Biochemist: The target is a CopY family transcriptional regulator from Lewinellaceae, possibly just one domain of it: MEIPDPHQLSRRERQIMDLFFQHGELSAQAVQEQLPDAPGYATVRSLLRILEEKGHLSHSKSGRQFIYRPVAGVEKVKHQRLNHLLRTFFGGSISEAVAAFIQDPDNDLRPEELEELDKIIREARDK

The starting design is a 63-residue minibinder: HNEEDEDLSEDDLKMIRELLQQTKKDIQNGMSEENALKKAKKFFGDDKEVYEKFLRRWRRLNQ

Where do they meet?

Structural biologist: Mainly along the target helix running from Tyr41 through Arg49, and at the target's nearby Arg64, Gln65 and Phe66. The binder presents its second helix, the loop before it and the end of its third helix. Every structure and every change in binding here is a computed prediction, with nothing measured.

Biochemist: What happens with Glu18→Ala and Leu19→Tyr, in the binder's second helix?

Structural biologist: Predicted binding is far weaker, with no reliable pose. In the starting design, Glu18 hydrogen-bonds to the backbone of the target's Tyr41 and Ala42, and Leu19 rests against Ala42. Alanine cannot make those bonds and tyrosine may crowd the spot, so either swap could be responsible.

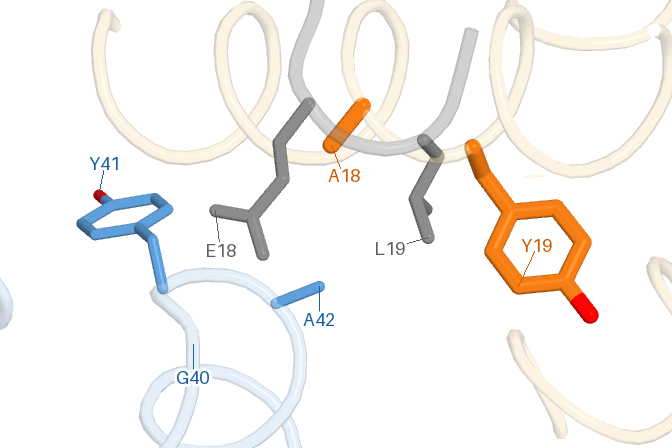
Glu18→Ala and Leu19→Tyr near the target's Gly40, Tyr41 and Ala42, with old side chains gray, new ones orange and target residues blue. Each close-up shows one of several predicted models, with close polar atoms joined by dashes; a bond that most other predictions lack is treated as absent in the text.

Biochemist: How about Glu10→Trp with Gln22→Glu?

Structural biologist: This variant is predicted to bind more tightly and becomes the running best. Trp10, like the glutamate, lies against the target's Arg64 and shares a backbone hydrogen bond with it. Position 22 has no lasting target contact either way. An indole ring may suit arginine's flat, charged end, but the credit cannot be divided between the swaps.

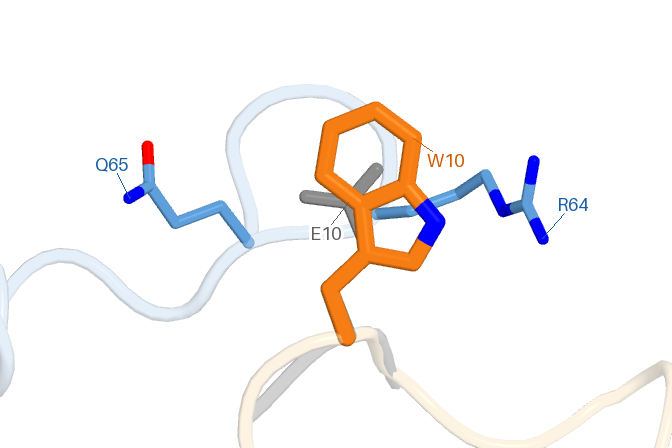
Glu10→Trp beside the target's Arg64 and Gln65.

Biochemist: And Met15→Ile, in the same helix?

Structural biologist: Predicted binding is weaker. Both side chains touch the target's Tyr41, Ala42 and Arg45, but the binder's Asp11 loses contact with the target's Gln65. Perhaps flexible methionine settles in where branched isoleucine nudges the helix aside.

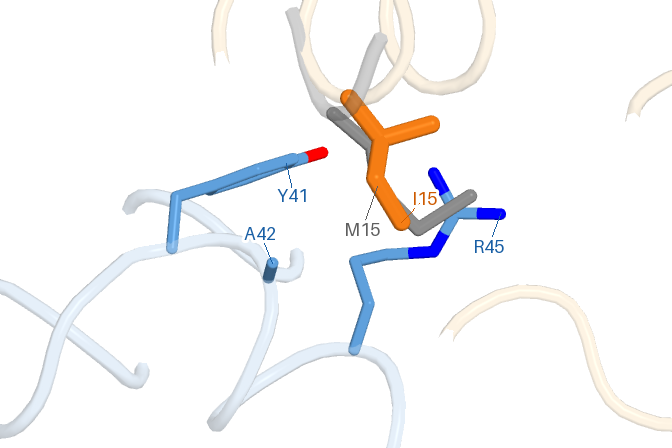
Met15→Ile with the target's Tyr41, Ala42 and Arg45.

Biochemist: What do Asp11→Pro and Glu18→Gln do together?

Structural biologist: The variant is predicted to bind much more weakly, and its placement is uncertain. Asp11 normally hydrogen-bonds to the target's Tyr41 and the backbone of Phe66, which proline's side chain cannot do. Glutamine keeps the length of Glu18 but drops its charge. Either loss might be enough.

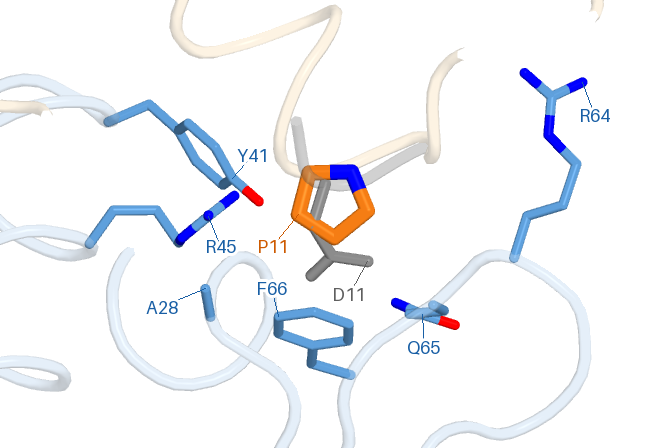
Asp11→Pro among the target's Tyr41, Arg45, Arg64, Gln65 and Phe66.

Biochemist: What about Glu6→Gln, in the first helix?

Structural biologist: Predicted binding is essentially unchanged, and the running best stands. Glu6 only grazes the target's Arg64, and glutamine makes no consistent contact, so this charge seems to contribute little.

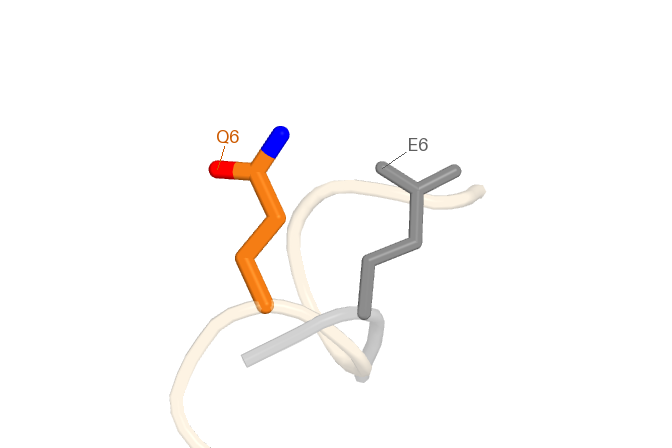
Glu6→Gln, with no target residue close enough to be drawn.

Biochemist: Suppose Glu18→Lys comes with Phe44→Tyr, in the third helix?

Structural biologist: Predicted binding becomes far weaker, and no convincing complex emerges. Glu18 sits by the target's Gly40, at the start of a helix, where exposed backbone NH groups generally welcome a negative charge. Lysine brings the opposite. Phe44 only brushes the target's Arg49, though its swap could also contribute.

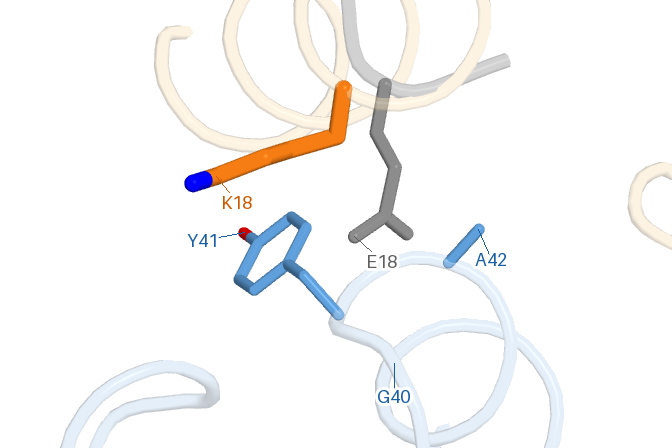
Glu18→Lys near the target's Gly40, Tyr41 and Ala42.

Biochemist: And Glu18→Leu alone?

Structural biologist: It is predicted to bind far more weakly. Leucine still touches the target's Tyr41, but the backbone hydrogen bonds and the Gly40 contact disappear. The binder's Leu19 also leaves Ala42, and its Phe43 leaves Thr43. I infer that the carboxylate holds the neighboring contacts in place, which hydrophobic packing alone cannot do.

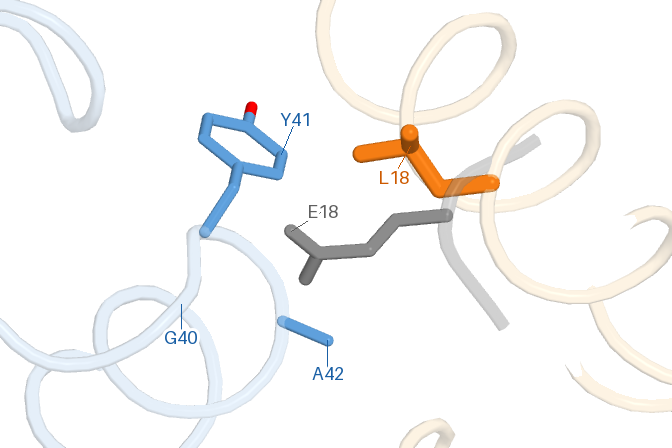
Glu18→Leu beside the target's Gly40, Tyr41 and Ala42.

Biochemist: How does Asp11→Tyr fare?

Structural biologist: Predicted binding is much weaker, without a dependable pose. Asp11 fits among the target's Tyr41, Arg45, Gln65 and Phe66. A large, neutral ring probably cannot reproduce the small carboxylate's hydrogen bonds in that space.

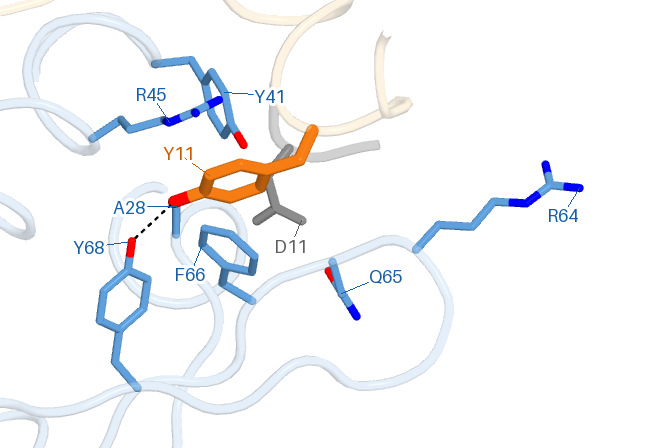
Asp11→Tyr with the target's Tyr41, Arg45, Gln65, Phe66 and Tyr68.

Biochemist: What if Asp12→Glu is paired with Glu18→Asp?

Structural biologist: The pair is predicted to bind much more weakly, and the binder finds no clear position. Both charges are preserved, which points to geometry. Asp18 may fall short of the target backbone, or the longer Glu12 may disturb the salt bridge that Asp12 makes with the target's Arg45.

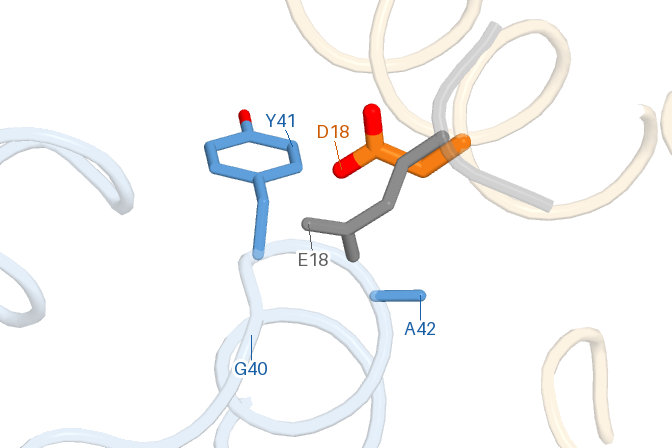
Glu18→Asp near the target's Gly40, Tyr41 and Ala42.

Biochemist: And Trp10→Glu with Phe44→Leu?

Structural biologist: Far weaker binding is predicted, with no trustworthy pose. The ring against the target's Arg64 is gone, but the starting design docks with glutamate there. That casts suspicion on Leu44, although Phe44's faint contact with the target's Arg49 hardly explains so large an effect.

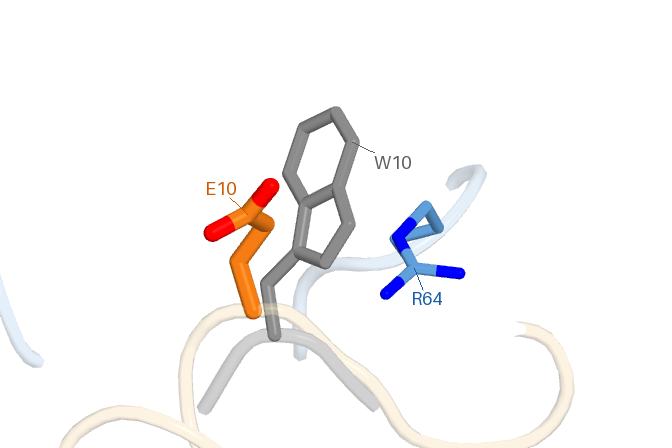
Trp10→Glu beside the target's Arg64.

Biochemist: What does Glu18→Pro do?

Structural biologist: Predicted binding is far weaker, and the docking is unresolved. Proline has no carboxylate to offer the backbone of the target's Tyr41 and Ala42, and it may also kink the binder's helix.

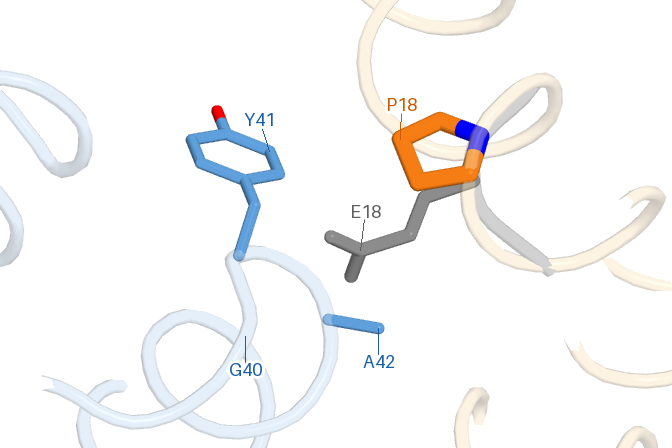
Glu18→Pro laid onto the earlier design's pose, near the target's Gly40, Tyr41 and Ala42.

Biochemist: How about Asp11→Leu with Phe44→Tyr?

Structural biologist: This variant is predicted to bind far more weakly and has no credible pose. Leucine resembles aspartate in shape but cannot make its side-chain hydrogen bonds to the target's Tyr41 and Phe66. That is a plausible cause, though Tyr44 may share the blame.

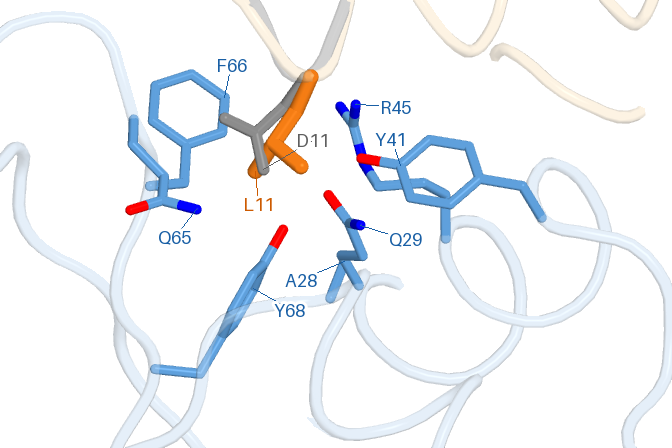
Asp11→Leu laid onto the earlier design's pose, among the target's Tyr41, Arg45, Gln65 and Phe66.

Biochemist: And Leu8→Met, in the loop before the second helix?

Structural biologist: Predicted binding is stronger, so Met8 joins Trp10 and Glu22 in the running best. Leu8 has no persistent target contact in the previous best, and methionine only skims the target's Arg64. The contacts leave the gain largely unexplained.

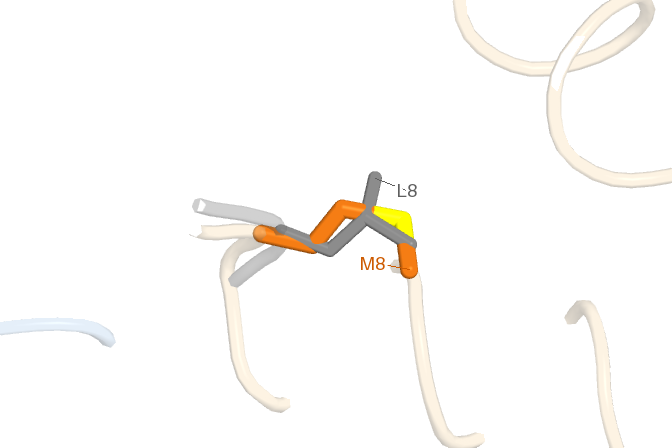
Leu8→Met, with no target residue close enough to be drawn.

Biochemist: What comes of Ser9→Pro and Gly45→Val, both in loops?

Structural biologist: The variant is predicted to bind more tightly, and both swaps enter the running best. Pro9 lies on the target's Phe66 as serine does, and may stiffen the loop. Gly45 scarcely reaches the target's Arg49, whereas valine nestles against Ser46, Arg49 and Ile50 and hydrogen-bonds to Arg49 through its backbone.

The neighbors adjust too. The binder's Phe43 backbone now bonds to Ser46, its Phe44 backbone bonds to Arg49 while Lys42's lets go, and its Asp47 meets Arg49. The new contacts suggest valine matters most, though the swaps come together.

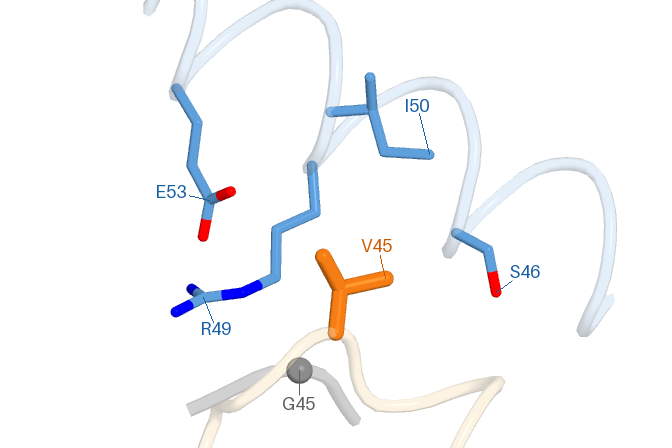
Gly45→Val with the target's Ser46, Arg49, Ile50 and Glu53.

Biochemist: What about Met8→Leu together with Val45→Gly?

Structural biologist: Predicted binding is much weaker. Position 8 bonds through its backbone to the target's Arg64 with either residue. Glycine, however, gives up valine's packing, and the new contacts of the binder's Phe43, Phe44 and Asp47 vanish even with Pro9 still present. That supports a role for valine, although losing Met8 may cost something too.

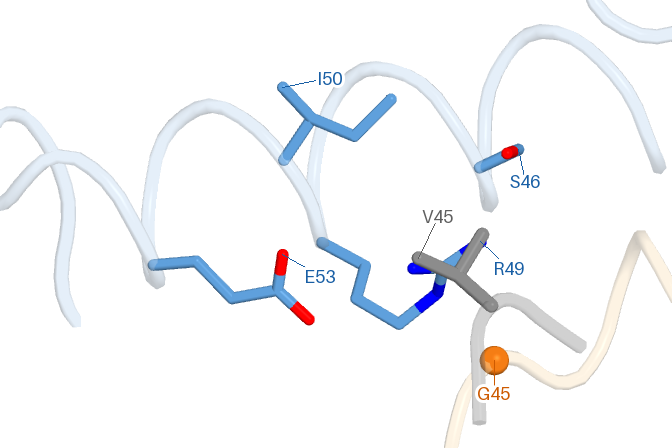
Val45→Gly near the target's Ser46, Arg49, Ile50 and Glu53.

Biochemist: And Phe44→Asp?

Structural biologist: It is predicted to bind much more weakly. An acid near the target's Arg49 sounds attractive, yet Asp44 hardly touches it and loses Phe44's backbone hydrogen bond. The binder's Phe43 and Val45 part from the target's Ser46, and Leu19 from Ala42. A new backbone bond from Asp11 to the target's Tyr41 does not compensate. The phenyl ring probably supports the binder's own fold, positioning its neighbors.

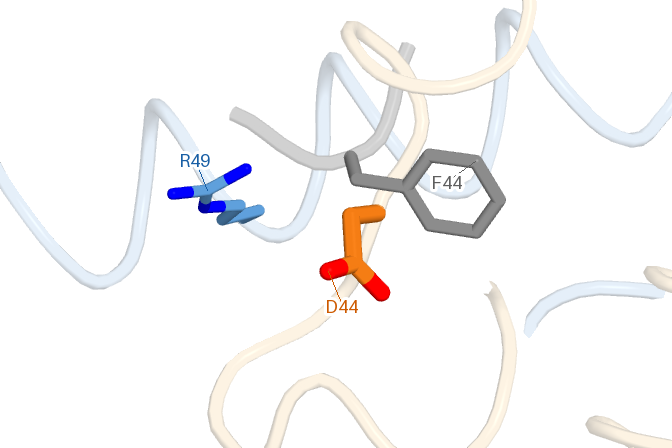
Phe44→Asp beside the target's Arg49.

Biochemist: Which design comes out best overall?

Structural biologist: The one carrying Leu8→Met, Ser9→Pro, Glu10→Trp, Gln22→Glu and Gly45→Val. It is predicted to bind far more tightly than the starting design, with a confidently modelled interface.

Its sequence is: HNEEDEDMPWDDLKMIRELLQETKKDIQNGMSEENALKKAKKFFVDDKEVYEKFLRRWRRLNQ

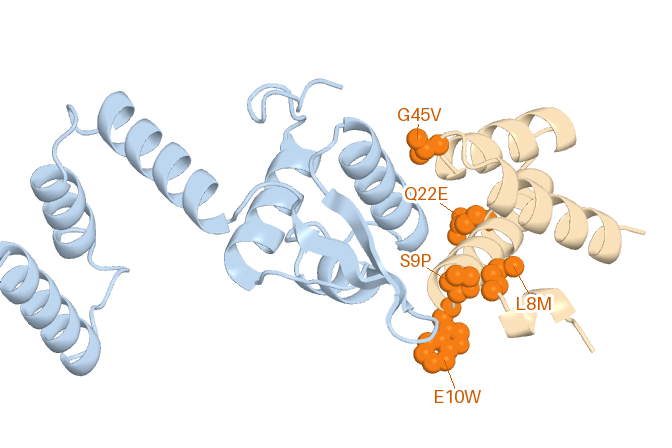
The whole final complex, with the target pale blue, the binder pale orange and side chains that differ from the start as orange spheres.

Biochemist: So what does this target want from a binder?

Structural biologist: The predictions favor precisely placed acids: Glu18 against the backbone at the start of the target's Tyr41 helix, and Asp11 between the target's Tyr41 and Phe66. The binder's Asp12 and Asp47 add salt bridges to Arg45 and Arg49, respectively, though neither is varied alone.

Around these, they favor flexible Met15 over the target's Tyr41 and Ala42, with the binder's Leu19 and Phe43 also covering Ala42. Phe44 appears to brace the region that sets a compact hydrophobic side chain, Val45, against the target's Ser46, Arg49 and Ile50. Near the target's Arg64 and Phe66 they favor Met8 and probably Trp10, while Pro9 is at least compatible.

They argue against replacing Asp11 or Glu18 with hydrophobic residues or proline, putting isoleucine at 15 or an acid at 44, and probably against leaving 45 without a side chain. Even conservative swaps at 18 and 44 deserve caution, since every variant carrying one has much weaker predicted binding, albeit always alongside another swap.